Our starting design is an antibody Fv modelled against a bacterial protein tyrosine phosphatase.

Target: MSQTNHQPIRVLFVCLGNICRSPLAEGVFRKLVDEAGLTAHFEIDSAGTGPWHVGEPADRRMQRTARRHGVDLSGHVARQLGREDLARYDHIYVMDRENLEDVLRLDRDGRFRHKVELFRTFDPEPGDGEVPDPYYGGERGFEEVYQIVERTARRLLEHLVSLYKLKETADLSR

Starting design: VH: EVQLVQSGAEVKKPGASVKVSCKASGYIFTDYSMHWVRQAPGQGLEWMGRINPNSGDTNYAQKFQGRVTMTRDTSISTAYMELSRLRSDDTAVYYCARSDYAYWGQGTLVTVSS VL: QSVLTQPPSVSEAPRQRVTISCSGSSSNIGGFILHWYQQLPGKAPKLLIYYYDHRLAGVSDRFSGSKSGTSASLAISGLQSEDEADYYCAALYLYSFELVFGGGTKLTVL

In silico complex, binder last:
């Protein structure tokens, strides 16, 4: 029998509505994982802390911005974070401190708080450590969010590759 | 650009039903849930429920459960709220609002008088 | 009864600053998100502040929101007569679709 490490690394991105920041982080991270030849090593999803956008697609403005950068969010359907997600996922990355508080409040027993951290801590230029919410702002905010998310997701992938020793399995033929 | 246009004012007797429409334009109707909120004369705002126009799924405030029905017709980008067994304290302006709460209909006055 | 408590009215002179409070009275398991609305007479509510303290695009910087514990505040500086309106806080609960409005605050500019 092959090695017991066939299980994927489960990564969840979380924002408020699951229509802008977390679908983008999911899509960007998935693209980077695929480009690195690591598709089989990851299970990637996103969720929102609030319910009011459940069943909606990703915001069309976010989709347009992502598409300009080769990221396809057209299959996304917003969903709300549940307690079962805290058990299922190995790493949970939240976009801002309000998201962090809300996820930790869902973890009534404190069993999963070690899995939850601010996404933007992986940004080499972290600013205030948060990914701003572009939803109610003007159109230019979506490109700014894309740049933050793309930069951060690259370093996150490097971190997880190192943490799980995936560099021995990376495709070097490219 | 985004517009929510509601049906006109109505006068009803106690025990009747009313159905208010909300026609959306300037965006993809099935992308956003629609909420219904009412305001009695001189009173604050009261949330009634919401509908996901893509799936048809609804959630109603407990106060209105059993009296309110929210539906939609995606072919004409229109949401509906029907309130049955009307009574005088249902006299209010009824608003539709998109799930982002930045776009509201103009309101529909429903008067229930004996 | 409202979950969110607002003063029924506030008044202040032109060019001055006023603060409108909004406080929650119920415990909640998942918390909530709070918005602020302005309602001019005979008009639908207009979103001013979302997510406690973020101004909607096109809203004057005389309007600001803040959060402290289980309370939120709307501040209006440089008061003008056109600011006379009703102001509502609204709570969006994270683990239900329930949306709760405060009772509203009538602002008078004297």
């Amino acid at each position: 029998m092959s090695q017991t490490n066939h299980q994927p690394i489960r990564v969840l991105f979380v924002c408020l509505g699951n229509i802008c920041r977390s679908p983008l982080a999911e899509g960007v991270f998935r693209k980077l994982v695929d480009e690195a030849g690591l598709t089989a090593h990851f299970e990637i999803d996103s969720a929102g802390t609030g319910p009011w956008h459940v069943g909606e697609p990703a915001d069309r403005r976010m989709q347009r911005t992502a598409r300009r950068h080769g990221v396809d969010l057209s299959g996304h359907v917003a969903r709300q974070l549940g307690r079962e997600d805290l058990a299922r996922y190995d790493h949970i990355y939240v976009m801002d401190r309000e998201n962090l508080e809300d996820v930790l409040r869902l973890d009534r027993d404190g069993r999963f708080r070690h899995k939850v951290e601010l996404f933007r801590t992986f940004d080499p230029e972290p600013g205030d450590g948060e990914v701003p919410d572009p939803y109610y702002g003007g159109e230019r905010g979506f490109e700014e969010v894309y740049q933050i998310v793309e930069r951060t997701a690259r370093r996150l992938l490097e971190h997880l590759v190192s943490l799980y020793k995936l560099k021995e399995t990376a495709d070097l033929s490219r | 650009e985004v517009q929510l246009v509601q049906s006109g004012a109505e006068v009803k007797k106690p025990g009747a039903s009313v159905k208010v429409s909300c026609k959306a334009s300037g965006y993809i109707f099935t992308d956003y849930s629609m909420h219904w909120v009412r305001q009695a004369p001189g009173q604050g705002l009261e949330w009634m429920g919401r509908i996901n126009p893509n799936s048809g799924d609804t959630n109603y405030a407990q106060k209105f459960q059993g009296r309110v029905t929210m539906t939609r017709d995606t072919s004409i980008s229109t949401a509906y709220m029907e309130l049955s067994r009307l009574r005088s304290d249902d006299t209010a302006v009824y608003y539709c609002a998109r799930s982002d709460y930045a776009y509201w209909g103009q309101g529909t006055l429903v008067t229930v008088s004996s | 009864q409202s979950v969110l408590t607002q003063p029924p009215s506030v008044s202040e002179a032109p060019r001055q600053r006023v603060t409108i409070s909004c406080s929650g009275s119920s415990s909640n398991i998942g918390g909530f998100i709070l918005h602020w609305y302005q309602q001019l007479p005979g008009k639908a509510p207009k979103l001013l502040i979302y997510y406690y303290d973020h101004r909607l695009a096109g809203v004057s910087d005389r309007f600001s929101g803040s959060k402290s514990g289980t309370s939120a505040s709307l501040a209006i500086s440089g008061l003008q007569s056109e600011d006379e309106a009703d102001y509502y806080c609204a709570a969006l609960y994270l683990y239900s679709f329930e949306l709760v409005f405060g009772g509203g605050t009538k602002l008078t500019v004297l």

Binder residues carry H: or L: for the heavy or light chain, and target residues have no prefix. Numbering is sequential along each chain. All structures and binding changes here are computed predictions, not observations.

The Fv sits mostly over target loops. The heavy chain meets Glu56, Pro57 and Arg60, while H:Asp100 reaches Tyr135 and Tyr136. The light chain gathers hydrophobic side chains around Trp52 and Tyr136 and extends to the helix bearing Glu98 and Asp102. Each variant is compared with the parent, the best design so far.

Q: Any predicted binding penalty from H:Asp100Phe + L:Tyr93Trp?

A: Yes, a large one. H:Asp100 hydrogen-bonds to Tyr135 in the parent, while L:Tyr93 only grazes Pro51 and Trp52. The variant cannot be placed reliably, so its contacts are unknown. Lost polarity or added bulk could be responsible.

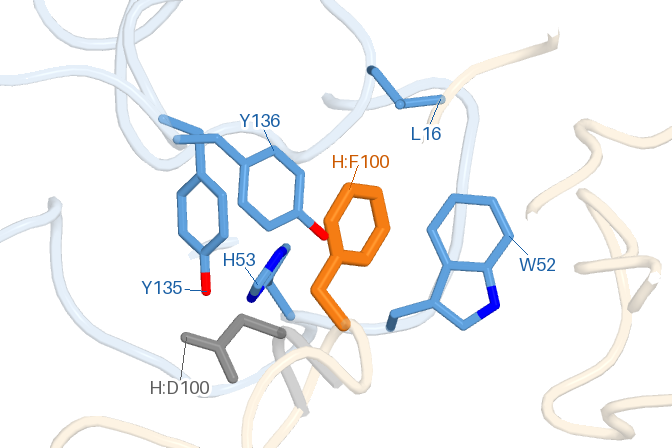
H:Asp100Phe, with the old side chain in gray, the new one in orange, and target residues including Tyr135 and Tyr136 in blue. Throughout, dashed lines are the polar contacts of just the one model drawn; the text follows the consensus of the predictions, so the two can differ.

Q: Does H:Ser99Phe + L:Leu92Arg show enhanced predicted affinity over the parent?

A: No, greatly diminished. Phenylalanine cannot replace the hydrogen bond from H:Ser99 to Glu56, and arginine puts a charge where L:Leu92 rests against Trp52. Either could hurt, but there is no trustworthy pose to inspect.

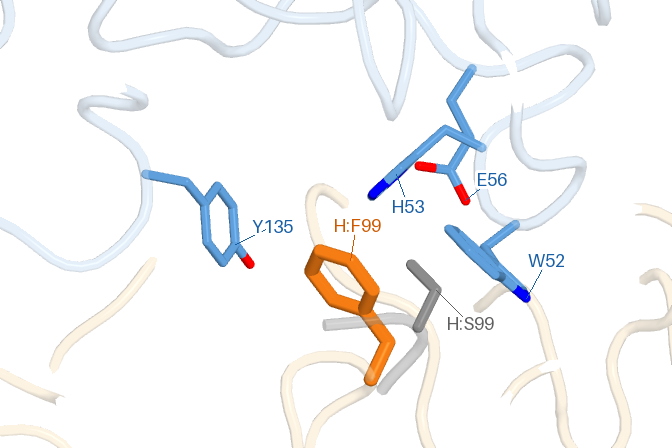
H:Ser99Phe near Trp52, His53, Glu56 and Tyr135.

Q: So if I introduce H:Ser99Ile + L:Ile29Ser, does predicted binding go down?

A: Yes, it drops. H:Ile99 loses the bond to Glu56 and finds no lasting contact, while L:Ser29 skims Arg105 and Arg108 much as isoleucine does. Despite small gains elsewhere, this suggests that H:99 suits a small hydrogen-bond donor.

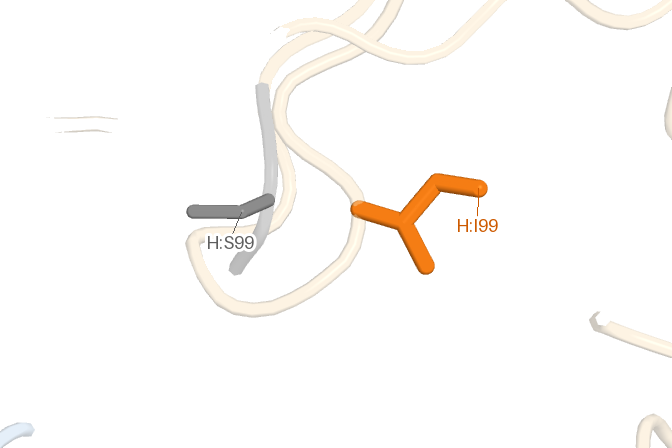
H:Ser99Ile, with the old binder overlaid on the new pose and no target residue near enough to draw.

Q: Is H:Ile28Thr + H:Tyr32Arg expected to bind worse?

A: No, better, and it becomes the parent. H:Thr28 gives up isoleucine's contact with Arg60. Where tyrosine simply leans on Glu56, however, H:Arg32 adds salt bridges to Glu56 and Asp59 and a hydrogen bond to Tyr135. Matching this acidic pair probably outweighs the nearby positive charge of Arg61, though neither swap is tested alone.

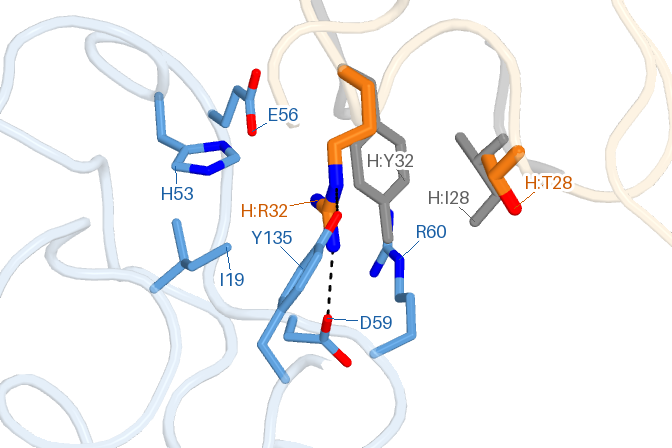
H:Tyr32Arg and H:Ile28Thr beside Glu56, Asp59, Arg60 and Tyr135.

Q: Is L:Phe32Arg + L:Tyr51Asn predicted to bind less well than the parent?

A: No, it binds better in the model, and both swaps carry forward. L:Phe32 has no consistent partner, whereas arginine lies along Glu98 and Asp102 and forms salt bridges with both. L:Asn51 surrenders tyrosine's contact with Leu16 and only brushes Glu98. Elsewhere, L:Ser96 gains a backbone hydrogen bond to Trp52, while links to Glu101 and Arg105 disappear. Charge pairing with the acidic helix is the likeliest benefit.

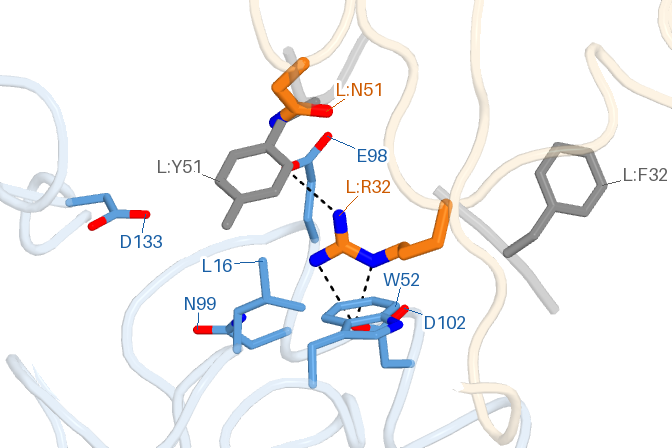
L:Phe32Arg and L:Tyr51Asn near Leu16, Glu98 and Asp102.

Q: Any modelled binding penalty from L:Ile33Phe + L:Asp53Lys?

A: Yes, a penalty. L:Phe33 keeps Leu16 and Trp52 and adds Thr49 and Gly50, and L:Lys53 bridges to Glu98 where aspartate has no steady partner. But L:Arg32 loses Glu98 and sits near the like-charged Arg105, and L:Leu94 leaves Trp52. The new contacts may not repay the ones they displace.

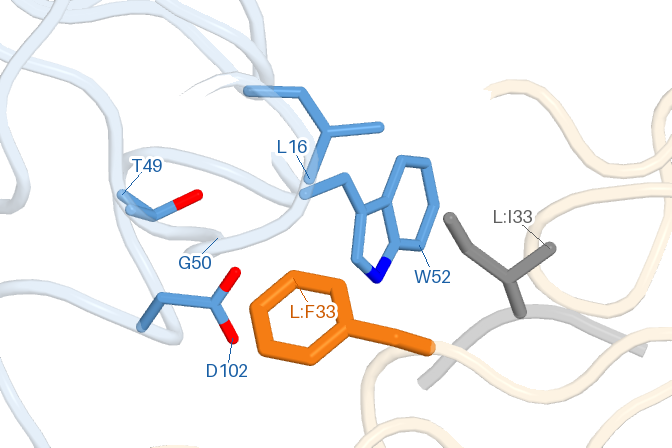
L:Ile33Phe among Leu16, Thr49, Gly50 and Trp52.

Q: Does L:Ile33Phe + L:Tyr93Asn enhance computed affinity?

A: No, it diminishes it. Here phenylalanine touches just Leu16 and Trp52, as isoleucine does, and L:Asn93 keeps only a faint contact with Pro51. Again L:Arg32 trades Glu98 for proximity to Arg105, and L:Leu94 leaves Trp52. The larger ring may be unsettling its neighbors.

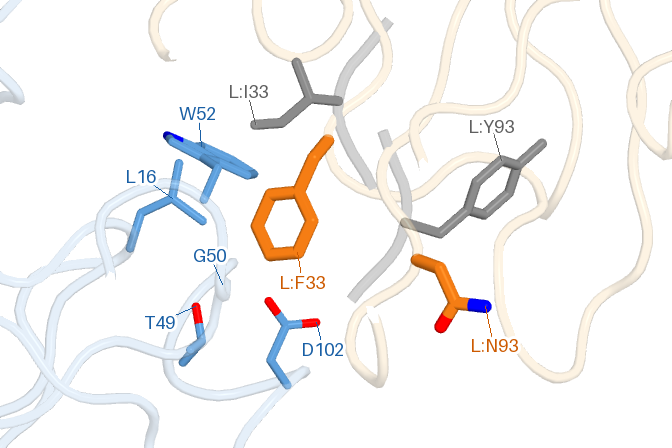
L:Ile33Phe and L:Tyr93Asn, with Leu16, Trp52 and Asp102.

Q: If I introduce L:Asp53Lys + L:Tyr93Asn, does predicted binding fall?

A: Yes, it falls. L:Lys53 hardly reaches Glu98, and L:Asn93, like tyrosine, stays at the fringe of Pro51 and Trp52. L:Arg32 loses Glu98 even without L:Phe33, along with its close fit against Asp102. These overlapping pairs isolate no single swap, but their shared loss points to the bridge between L:Arg32 and Glu98.

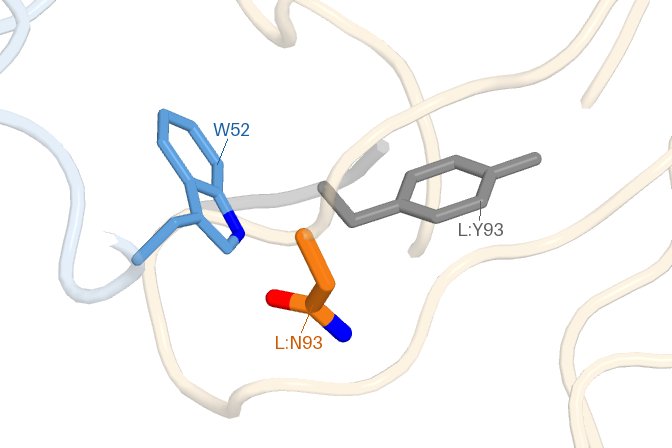
L:Tyr93Asn beside Trp52.

Q: Is L:Leu92Val + L:Tyr93Leu going to bind worse in the model?

A: Yes, far worse. Little changes locally: L:Val92 still meets Trp52, and L:93 remains marginal. Further off, L:Arg32 loses Glu98 and L:Ser96 loses its backbone bond to Trp52. These side chains may help shape the CDR-L3 loop, though the contacts don't fully explain so large a drop.

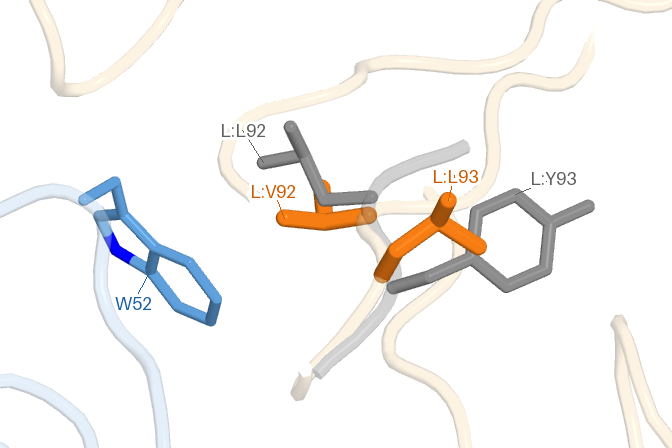
L:Leu92Val and L:Tyr93Leu next to Trp52.

Q: Is H:Asp31Asn + H:Asp100Leu expected to bind less well than the parent?

A: Yes, much less well. Neutral H:Asn31 keeps Pro57 but loses Arg60, salt bridge included. H:Leu100 nestles among Trp52, Tyr135 and Tyr136 and retains the backbone bond to Tyr136, but cannot hydrogen-bond to Tyr135. H:Ser99 also lets go of Glu56. Extra hydrophobic contact and a new bond from H:His35 to Tyr136 seem poor compensation for these polar links.

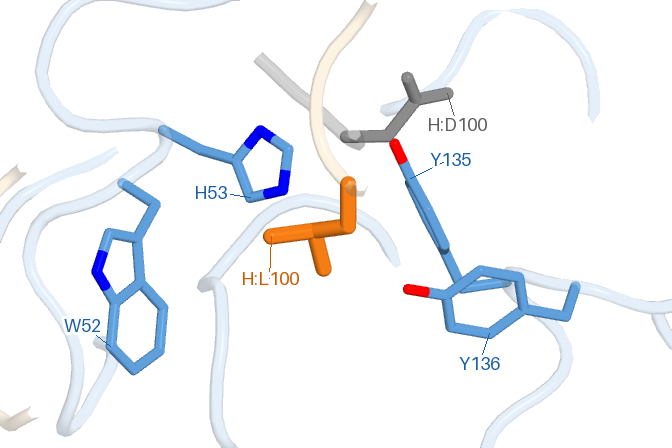
H:Asp100Leu among Trp52, Tyr135 and Tyr136.

Q: Any predicted binding penalty from H:Ala102Val + L:Leu94Thr?

A: None, and no bonus either, so the parent stays. Valine firms up alanine's slight contact with Tyr136. Threonine gives up leucine's fit against Thr49, Trp52 and Asp102, making a backbone hydrogen bond to Gln80 instead. Other contacts come and go, and the gains and losses plausibly cancel.

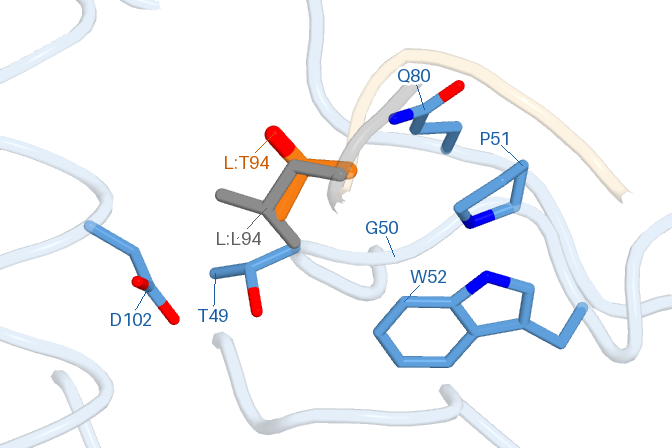
L:Leu94Thr near Thr49, Trp52, Gln80 and Asp102.

Q: Does H:Arg32Lys + H:Asn52Tyr show enhanced affinity in the prediction?

A: No, diminished. Lysine preserves the salt bridges to Glu56 and Asp59. Tyrosine turns asparagine's glancing approach into contact with Gly55 and Glu56, plus a hydrogen bond to the Gly55 backbone. These contacts don't explain the decline, although L:Leu94 slipping off Trp52 and L:Tyr95 off Gln80 may contribute.

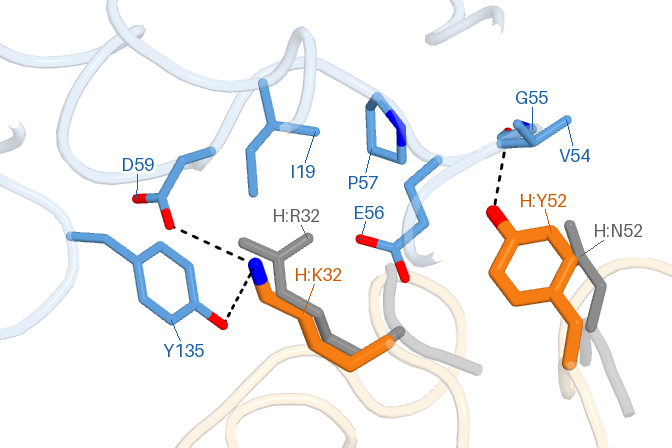
H:Arg32Lys and H:Asn52Tyr around Gly55, Glu56 and Asp59.

Q: So if I introduce H:Ser33His + L:Phe97Trp, does modelled binding go down?

A: No, it goes up, giving us a new parent. Histidine keeps serine's backbone bond to Glu56, settles against His53 and Glu56, and hydrogen-bonds to the Val54 backbone. Tryptophan keeps phenylalanine's contacts with Pro51 and Trp52 and extends to Val54. Both appear to fill space along one target loop while preserving existing contacts, so the credit can't be divided.

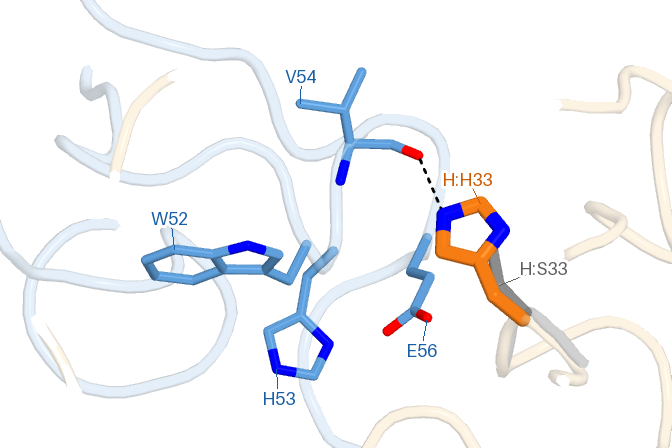
H:Ser33His alongside Trp52, His53, Val54 and Glu56.

Q: Is H:Asp31Asn + L:Ser96Arg predicted to bind worse?

A: Yes, far worse, and no dependable pose emerges. Asparagine removes the charge that pairs with Arg60, and arginine adds bulk where L:Ser96 makes its backbone bond to Trp52. Both variants containing H:Asn31 fare badly, which implicates the salt bridge, although each carries another swap.

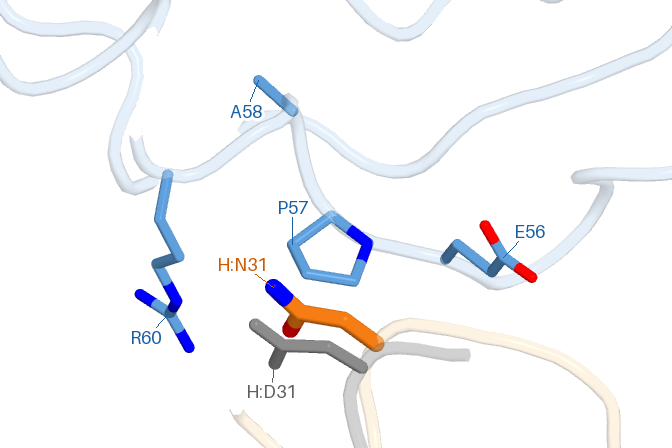
H:Asp31Asn near Pro57 and Arg60, with the variant overlaid on the earlier design's pose.

Q: Does L:Leu92Tyr + L:Tyr93Ser bind less well than the parent in the model?

A: Yes, less well. L:Tyr92 keeps leucine's contact with Trp52, and L:Ser93 remains as peripheral as the tyrosine it replaces. H:His33 loses His53, however, and L:Tyr95 loses Gln80. Altering this part of CDR-L3 may again disturb the wider fit.

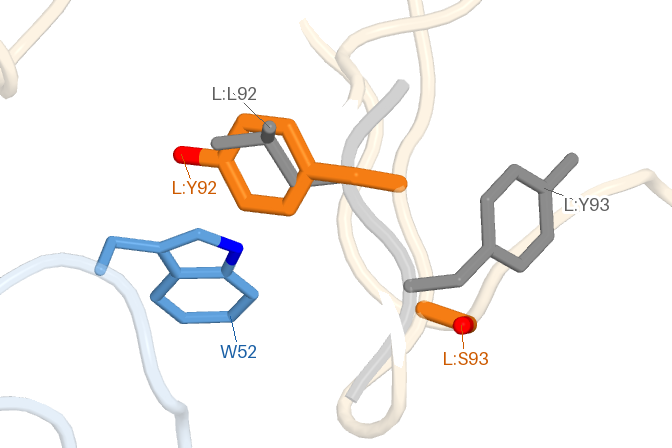
L:Leu92Tyr and L:Tyr93Ser beside Trp52.

Q: Any computed binding penalty from L:Leu56Ile + L:Leu99Gln?

A: None; it's a bonus, and both swaps are kept. Isoleucine rests on Tyr136 just as leucine does, and neither residue at L:99 holds a contact with the target. H:Arg32 regains its hydrogen bond to Tyr135, which hints at an indirect adjustment, but the local contacts offer no explanation.

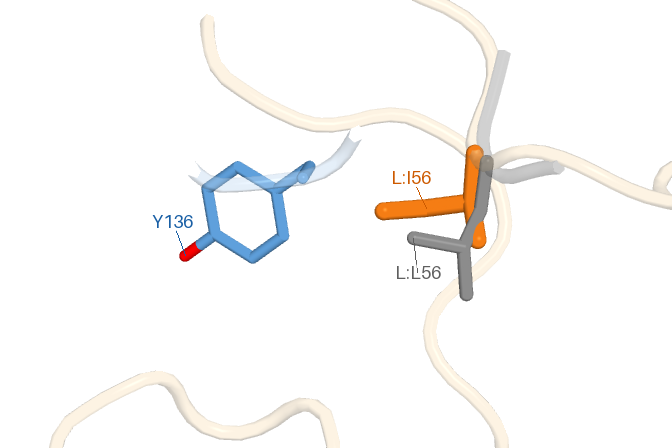
L:Leu56Ile against Tyr136.

That last variant is the best overall, with a confidently modelled interface and far better predicted binding than the start. It carries H:Ile28Thr + H:Tyr32Arg + H:Ser33His + L:Phe32Arg + L:Tyr51Asn + L:Leu56Ile + L:Phe97Trp + L:Leu99Gln.

Final design: VH: EVQLVQSGAEVKKPGASVKVSCKASGYTFTDRHMHWVRQAPGQGLEWMGRINPNSGDTNYAQKFQGRVTMTRDTSISTAYMELSRLRSDDTAVYYCARSDYAYWGQGTLVTVSS VL: QSVLTQPPSVSEAPRQRVTISCSGSSSNIGGRILHWYQQLPGKAPKLLIYNYDHRIAGVSDRFSGSKSGTSASLAISGLQSEDEADYYCAALYLYSWEQVFGGGTKLTVL

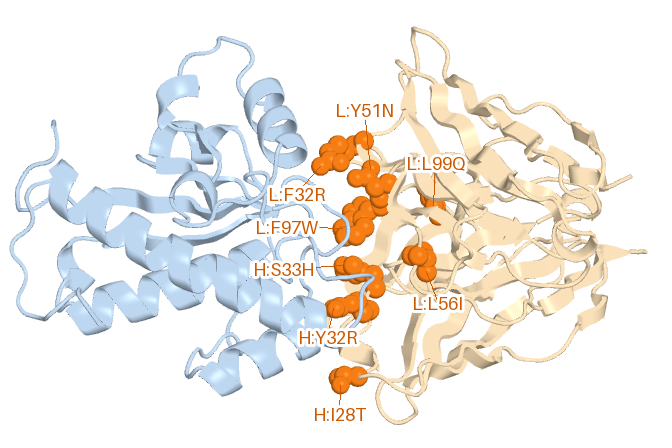
The whole final complex, with the target in pale blue, the binder in pale orange and side chains that differ from the start as orange spheres.

So what does this target want? Since every swap comes paired with another, preferences at single positions are inferences. The predictions favor matched charges: arginine at H:32 for Glu56 and Asp59, arginine at L:32 for Glu98 and Asp102, and aspartate at H:31 for Arg60. They also favor small polar residues in CDR-H3, with H:Ser99 bonding to Glu56 and H:Asp100 to Tyr135.

Along the loop from Pro51 to Glu56, the favored arrangement has rings at H:His33 and L:Trp97, aliphatic L:Ile33 and L:Leu92 against Trp52, and L:Ser96 supplying a backbone bond. Tyr136 suits the hydrophobic company of L:Leu47, L:Tyr50 and L:Ile56.

The predictions argue against hydrophobic replacements at H:99 or H:100, neutralizing H:31, phenylalanine at L:33 and lysine at L:53. Be wary, too, of changing L:Leu92 or L:Tyr93: the tyrosine hardly meets the target, yet every variant replacing it fares worse. Above all, they favor adding contacts while keeping the existing salt bridges and hydrogen bonds intact.